# Antibody Variants Against an Apibacter DUF433 Domain-Containing Protein

The target, a DUF433 domain-containing protein from Apibacter: MNIKIKEEYISTIIGYNGSALPLGKRNNEELIILAEIAHNSNSEMLKNFFEEFPSIEEIKEFKAQDFIQKVKNVRSTKKKSQS

The starting Fv, numbered sequentially along its heavy (H:) and light (L:) chains: VH: QVQLVQSGAEVKKPGSSVKVSCKASGGTFSGYSIGWVRQAPGQGLEWVGSVSVPLGLTNYARKFQGRVTITADKSSNIAYMELTSLRFEDTAVYYCARGKSDFFIPKGKRPSFYFDVWGQGTTVTVSS VL: QSALTQPPSASGSPGQSVTISCTGTYNDLKDLYGVSWYQQHAGKVPKLMIFEVSKRPSGVPDRFSGSKSGNTASLTVSGLQAEDEADYYCSSLVLSTARLVFGGGTKLTVL

This is the structural model for those sequences.
């Protein structure tokens, strides 16, 4: 799943998750955090930044995929001789 | 003529928690941010954190991350700061302040954030 | 190791001008964003004097002015008066952390 910000907001700066980056420079993990905040606060302003605002179910699926990828990345960074 | 009125002084033991309130009168928090700034005796101003009321977003100073919770209730015009696991060095006057910022920053503009209205301060003393 | 460095003190005689500096010490403060200045008299709450580098709130006299060059912002108080004796704090937003930071403060004495 690929989270997209509306074109008119890619340069919009919002401070959250320990940084104040333009939305177009945020990775998918950070955009999912923003979507979670929007759900929890029921903020129509935050929801309006997304081309297609992700459902709670889509957020859960993304987080499951992200956890799996992080487990793979940790194993690959243990610095092994190439097999 | 917006005024911010804070709750009264607190004396707390180490390891306990404190929750300070900040009520707007003569105006509202909606459309603004509420920040908390503390000042230890004889020391300077230190930003603790802020909440953007329109966006529902919070930001905390690194040293308070995990120990502080800042909230705002639009309907009552009351904001709160709760600080847990209190230490002797948390002894300070805690100010709430109304913040102004650009929530939507066009390409090429620079963000800003500043406090235009300040509460009277709440003294929190941590002692055994 | 304050992120914003101010001189601890400054002084001037009535009618003179004094300038207080505020310098970013970290890489992500090389171009200060939206610098503001606060005045605090002894025992009083802070008061906003300058915002967005050089703008004055309503009710702040025009003898208070702000400017910035690179990683250094300046507050200039011209026509110094006795009531200007106070502590002055700069603040700036750190974009890389979404933090607001204050300088260590400058005690301004009117001689």
């Amino acid at each position: 799943m690929n989270i997209k910000i509306k074109e008119e907001y890619i340069s919009t700066i919002i401070g959250y998750n320990g940084s104040a980056l333009p939305l177009g420079k945020r990775n998918n993990e950070e955009l999912i955090i923003l979507a979670e905040i929007a759900h929890n606060s029921n903020s129509e302003m935050l929801k309006n930044f997304f081309e297609e605002f992700p459902s709670i179910e889509e957020i859960k699926e993304f987080k499951a995929q992200d956890f799996i990828q992080k487990v793979k990345n940790v194993r690959s960074t243990k610095k092994k001789s190439q097999s | 003529q917006v005024q911010l009125v804070q709750s009264g002084a607190e004396v707390k033991k180490p390891g306990s928690s404190v929750k300070v309130s900040c009520k707007a009168s003569g105006g509202t928090f909606s459309g603004y941010s509420i920040g908390w700034v503390r000042q230890a005796p004889g020391q300077g101003l230190e930003w603790v954190g802020s909440v953007s009321v329109p966006l529902g977003l919070t930001n905390y100073a690194r040293k308070f991350q995990g120990r502080v919770t800042i909230t705002a209730d639009k309907s009552s015009n009351i904001a709160y700061m709760e600080l847990t696991s209190l230490r002797f060095e948390d002894t300070a006057v805690y100010y709430c302040a109304r913040g102004k910022s650009d929530f939507f920053i066009p390409k090429g503009k620079r963000p800003s954030f500043y406090f235009d209205v300040w509460g009277q301060g709440t003294t929190v003393t941590v002692s055994s | 190791q304050s992120a914003l460095t101010q001189p601890p003190s400054a002084s001037g005689s009535p009618g003179q001008s004094v300038t207080i500096s505020c310098t970013g010490t970290y890489n992500d403060l090389k171009d200060l964003y939206g610098v503001s200045w606060y005045q605090q008299h002894a025992g009083k709450v802070p008061k906003l004097m300058i915002f967005e580098v050089s703008k004055r709130p309503s009710g702040v006299p025009d003898r208070f002015s702000g400017s910035k060059s690179g990683n250094t912002a300046s507050l200039t108080v011209s026509g110094l008066q006795a009531e200007d004796e106070a502590d002055y704090y700069c603040s700036s937003l750190v974009l890389s952390t979404a933090r607001l930071v204050f300088g260590g403060g400058t005690k301004l004495t009117v001689l």

Every structure and binding effect described here was predicted by computation, not measured.

## Design 1. H:F104S

H:F104, in CDR-H3, rested against target residues Y9, T12 and F49 (target residues carry no prefix). With serine there, the binder was predicted to fall far short of the starting template. No reliable binding mode emerged, probably because a small polar group could not cover this largely hydrophobic patch.

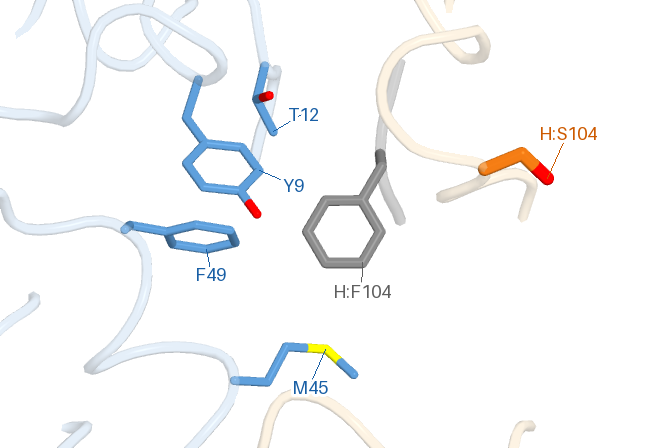
H:F104S overlaid on the earlier pose near Y9, T12, M45 and F49, with the old side chain gray, the new one orange and target residues blue. Here and below, any dashes link polar atoms that lie close in one sampled model; the discussion ignores those that don't recur across predictions.

## Design 2. H:T58G

H:T58, in CDR-H2, had no lasting contact with the target. Predicted affinity improved with glycine, and this design became the template. Glycine made no steady contact either, so the benefit may have come indirectly, from greater backbone freedom in the loop.

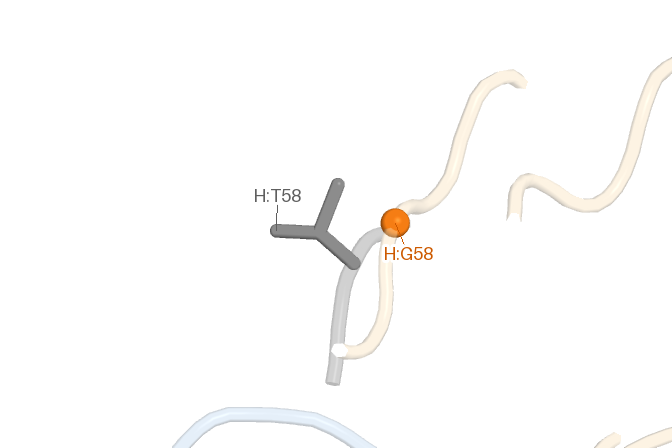
H:T58G, with no target residue near enough to show.

## Design 3. H:N59Q

H:N59, in CDR-H2, hydrogen-bonded to the G15 backbone. The glutamine variant performed far worse than the template in prediction. It could not be placed with confidence, suggesting that in this setting the longer side chain misplaced its amide.

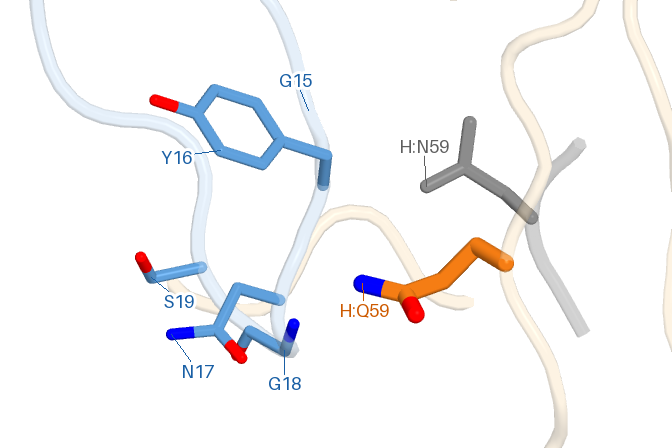
H:N59Q beside target residues G15 to S19.

## Design 4. L:S96L

Leucine replaced L:S96, a CDR-L3 residue that grazed G18 and S19. What followed for modelled binding was severe impairment. The complex became uncertain, perhaps because this edge of the interface could not accommodate a bulky nonpolar group.

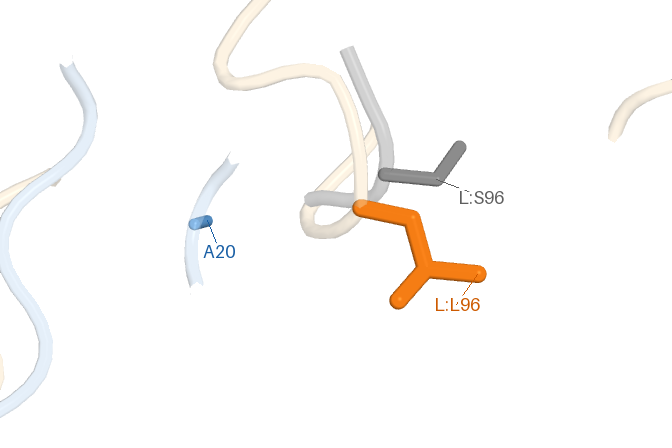
L:S96L beside target A20.

## Design 5. H:F103P/H:F104I/H:S112G

In CDR-H3, H:F103 lay against G15 and shared a backbone hydrogen bond with it. H:F104 now touched T12, I14, M45 and F49, while H:S112 had no steady partner. The variant was dropped, being predicted to bind far worse. No dependable pose remained. Proline cannot donate a backbone hydrogen bond, a plausible cause, although that change was not isolated.

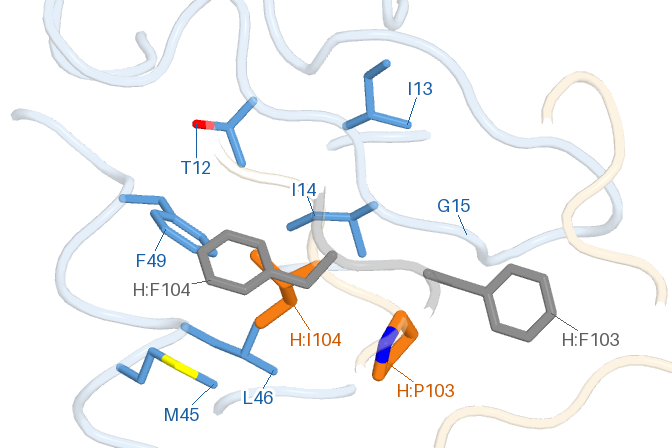
H:F103P/H:F104I with target T12 to G15, M45, L46 and F49.

## Design 6. H:F104M

Methionine replaced the H:F104 ring that met T12, I14, M45 and F49. The computed interaction was greatly weakened. The binder found no clear placement, so hydrophobicity alone seemed insufficient; methionine's flexibility may have been costly.

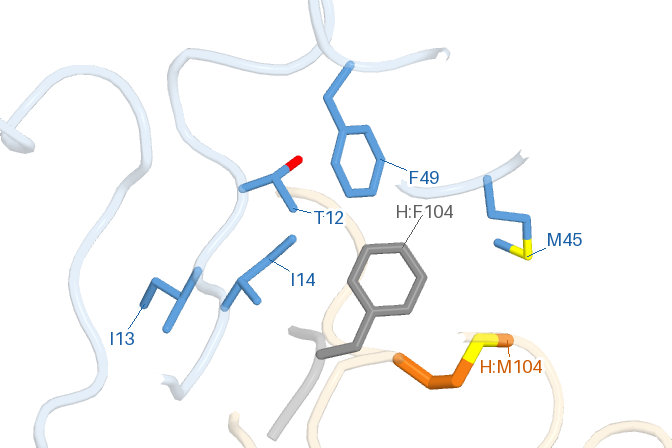
H:F104M overlaid on the earlier pose, near target T12 to I14, M45 and F49.

## Design 7. H:N59Q/H:I105V/L:A98Y

H:N59 bonded to the G15 backbone, H:I105 in CDR-H3 met I13 through packing and a backbone hydrogen bond, and L:A98 in CDR-L3 touched G15 and S19. With these changes together, the binder was predicted to outbind the template, which it replaced.

H:Q59 lay against Y16 and G18 and hydrogen-bonded to the G18 backbone. L:Y98 covered I13, G15 and A20, while H:V105 only brushed T12 and I13. Elsewhere, H:L57 reached I14, L:S96 gained a backbone hydrogen bond with A20, and the H:L55 backbone switched its bond from S43 to S41. H:L55 also lost F49, and H:K107 lost S11. Since H:N59Q alone had fared badly, glutamine apparently depended on its companions, possibly on the tyrosine ring lying over the small G15 and A20.

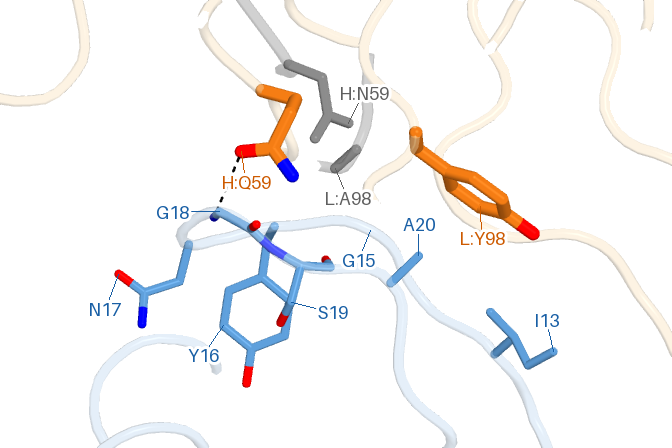
H:N59Q/L:A98Y with target I13 and G15 to A20.

## Design 8. H:Q59L/H:F103Y/L:Y98F

H:Q59 engaged Y16 and G18, H:F103 paired with G15, and L:Y98 covered I13, G15 and A20. Predicted affinity was badly compromised. The binder adopted a different pose, with H:L59 skimming I13 and I14, H:Y103 against M45, and L:F98 against Y9, M45 and F49. Losing the glutamine's hydrogen bond may have contributed, but no single change could be blamed.

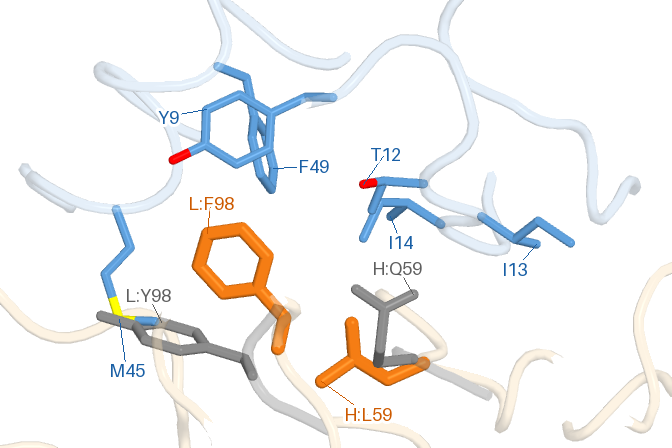
H:Q59L/L:Y98F, with the old binder overlaid on the new pose, near target Y9, I13, I14, M45 and F49.

## Design 9. L:L95N

L:L95, in CDR-L3, made only glancing contact with A20. The asparagine variant was computed to perform far worse than the template. Its placement was uncertain, which so slight a contact did not explain; leucine may have supported the loop's shape.

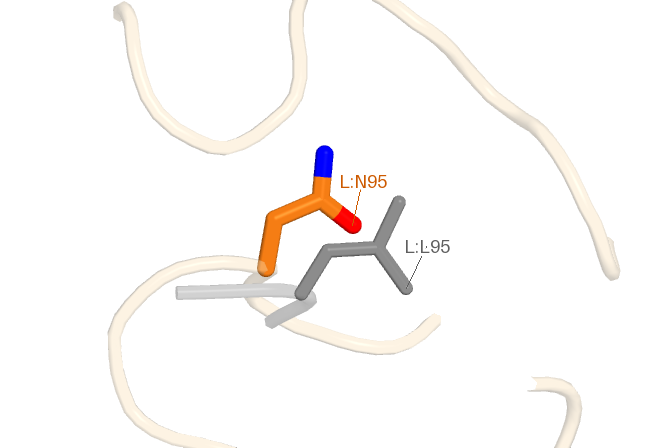
L:L95N, with no target residue close enough to draw.

## Design 10. L:Y98A

L:Y98, lying across I13, G15 and A20, reverted to alanine. The predicted consequence was a large loss of binding. No convincing complex formed. This reversion isolated the tyrosine, implying that the template relied on its broad surface, which a methyl group could not supply.

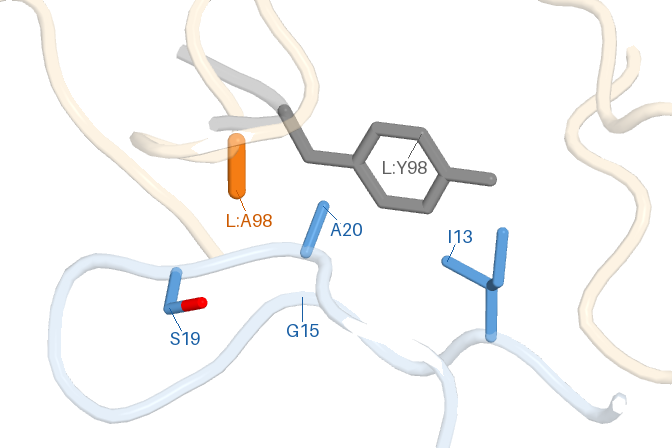
L:Y98A with target I13, G15, S19 and A20.

## Design 11. H:F103N/H:F104R/L:L95Y

H:F103 paired with G15, H:F104 touched T12, I14, M45 and F49, and L:L95 grazed A20. The variant was discarded, with far poorer binding expected. Its pose was unresolved. Arginine's charge would probably be costly to bury in a hydrophobic patch, though the other changes may also have mattered.

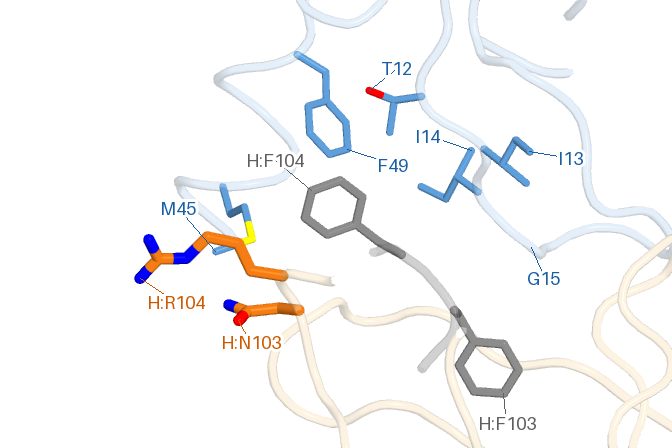
H:F103N/H:F104R overlaid on the earlier pose, near target T12 to G15, M45 and F49.

## Design 12. H:V105I/L:L29F/L:Y98A

H:V105 brushed T12 and I13, L:L29 in CDR-L1 had no stable target contact, and L:Y98 covered I13, G15 and A20. The modelled interaction was much weakened. No trustworthy pose emerged. As in design 10, removing the tyrosine could have been enough, and the accompanying changes did not compensate.

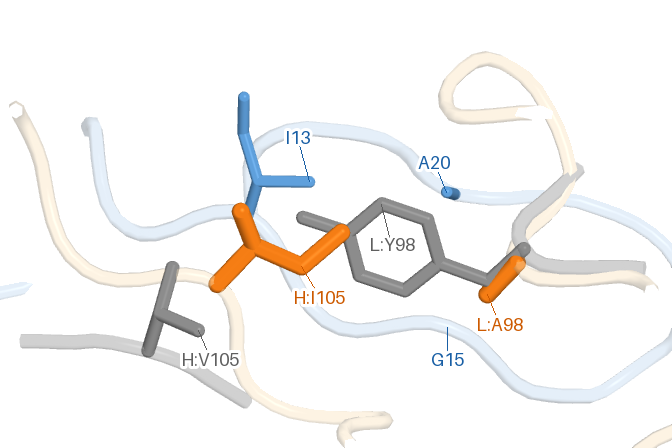
H:V105I/L:Y98A with target I13, G15 and A20.

## Design 13. H:G56L/H:F104L/L:Y98R

H:G56, in CDR-H2, skimmed I37 and S41; H:F104 met T12, I14, M45 and F49; L:Y98 met I13, G15 and A20. Carrying these changes, the binder was expected to trail the template badly. It lacked a well-defined pose. Crowding at H:56 and charge replacing the L:98 ring were plausible but inseparable causes.

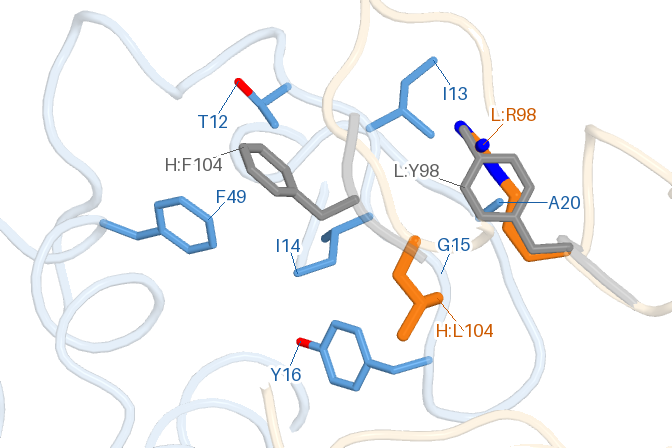
H:F104L/L:Y98R overlaid on the earlier pose, near target T12 to Y16, A20 and F49.

## Design 14. H:P54L/H:L57Q/L:Y98M

In CDR-H2, H:P54 grazed S43 and H:L57 nestled among I14, Y16, I37 and L46, while L:Y98 spanned I13, G15 and A20. Computed affinity was severely compromised. The binder could not be reliably positioned. A polar amide in the hydrophobic H:57 site and loss of the tyrosine may both have contributed.

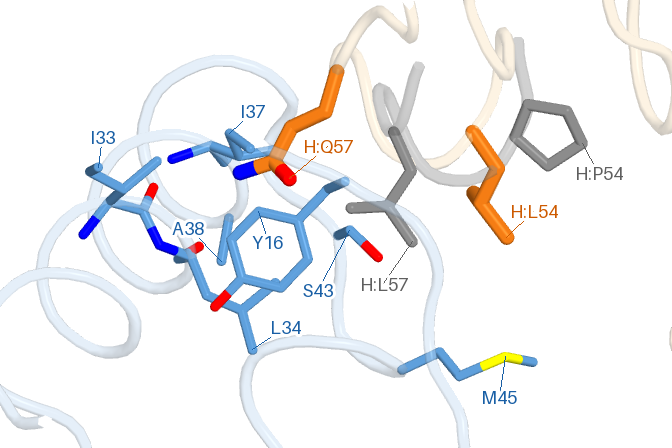
H:P54L/H:L57Q overlaid on the earlier pose, near target Y16, L34, I37, S43 and M45.

## Design 15. H:G56S

H:G56 lightly touched the helical residues I37 and S41. The serine variant performed far worse than the template in the model. Serine brushed the same residues and S43, and L:T97 gained contact with G18. These contacts did not explain the loss; the loop may have needed a backbone conformation that favors glycine.

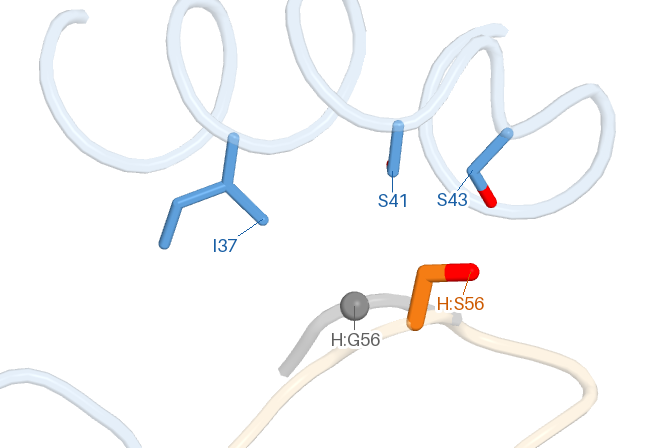
H:G56S with target I37, S41 and S43.

## Design 16. H:F104V

Valine replaced H:F104, which contacted T12, I14, M45 and F49. What followed was enhanced predicted binding, and this design became the template. Valine kept I14 and F49, while H:V105 gained a backbone hydrogen bond with I13 and H:K107 regained S11. Nonpolar unlike serine, and compact and β-branched unlike methionine, valine may have let the loop settle along the target strand.

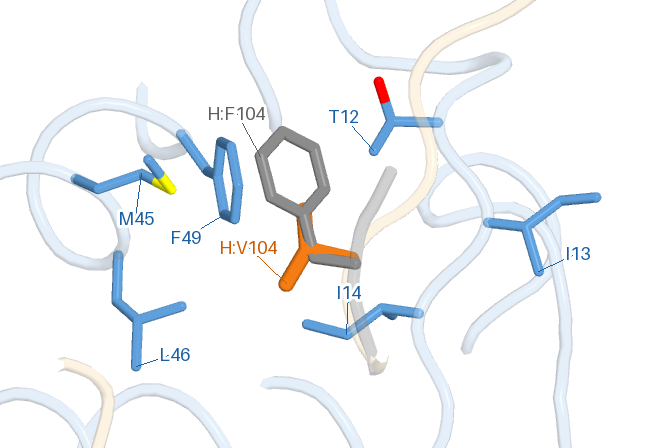
H:F104V with target T12 to I14, M45, L46 and F49.

## Design 17. H:P106T

H:P106, in CDR-H3, made marginal contact with T12. The threonine variant was dropped, being predicted to bind worse. Threonine still grazed T12, but H:F103 lost its packing against G15, suggesting that proline's rigidity had helped align the loop.

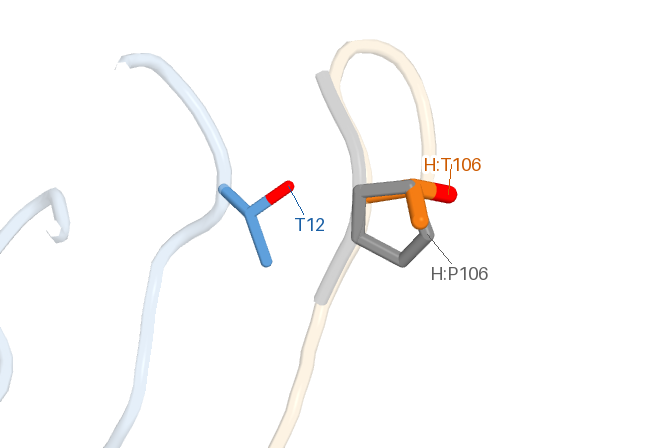
H:P106T beside target T12.

## Design 18. L:S96T

L:S96 shared a backbone hydrogen bond with A20. With threonine, the predicted interaction was essentially preserved, and the template stayed unchanged. The bond persisted. A small polar substitute apparently fitted where leucine, in an earlier template, had not.

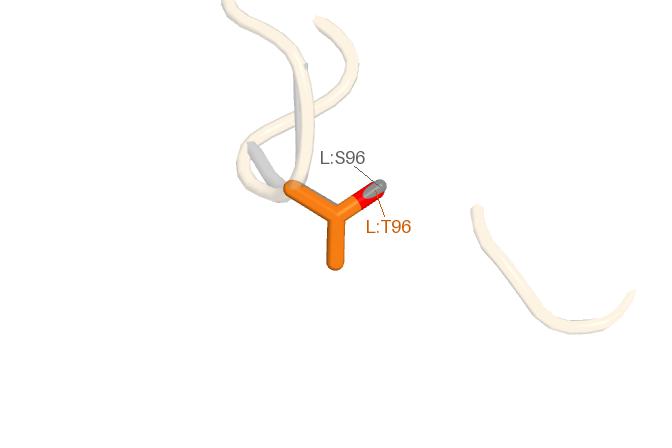
L:S96T, with no target residue near enough to show.

## What the predictions favored

The best binder was design 16, carrying H:T58G/H:N59Q/H:F104V/H:I105V/L:A98Y and predicted to bind far better than the starting Fv.

Its sequence: VH: QVQLVQSGAEVKKPGSSVKVSCKASGGTFSGYSIGWVRQAPGQGLEWVGSVSVPLGLGQYARKFQGRVTITADKSSNIAYMELTSLRFEDTAVYYCARGKSDFVVPKGKRPSFYFDVWGQGTTVTVSS VL: QSALTQPPSASGSPGQSVTISCTGTYNDLKDLYGVSWYQQHAGKVPKLMIFEVSKRPSGVPDRFSGSKSGNTASLTVSGLQAEDEADYYCSSLVLSTYRLVFGGGTKLTVL

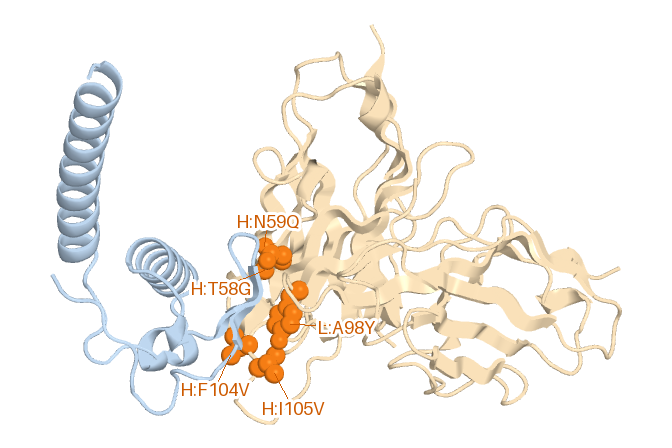
The final complex, with the target pale blue, the binder pale orange and side chains that differ from the start as orange spheres.

The predictions favored backbone pairing with the target's strands: H:F103 with G15, H:V105 with I13, and serine or threonine at L:96 with A20. Hydrophobic side chains reached the helices, with H:L55 against M45 and L46, and H:L57 bridging I37 to I14 and Y16. At H:104, facing I14 and F49, compact valine surpassed phenylalanine, whereas serine and methionine fared poorly. Glutamine at H:59, bonded to the G18 backbone, was favored only alongside tyrosine at L:98, whose ring covered I13, G15 and A20.

Residues with little or no target contact also mattered: the models preferred glycine at H:56 and H:58, proline at H:106 and leucine at L:95. They argued against leucine at L:96, removal of the L:98 tyrosine, and polar substitutions at the hydrophobic positions.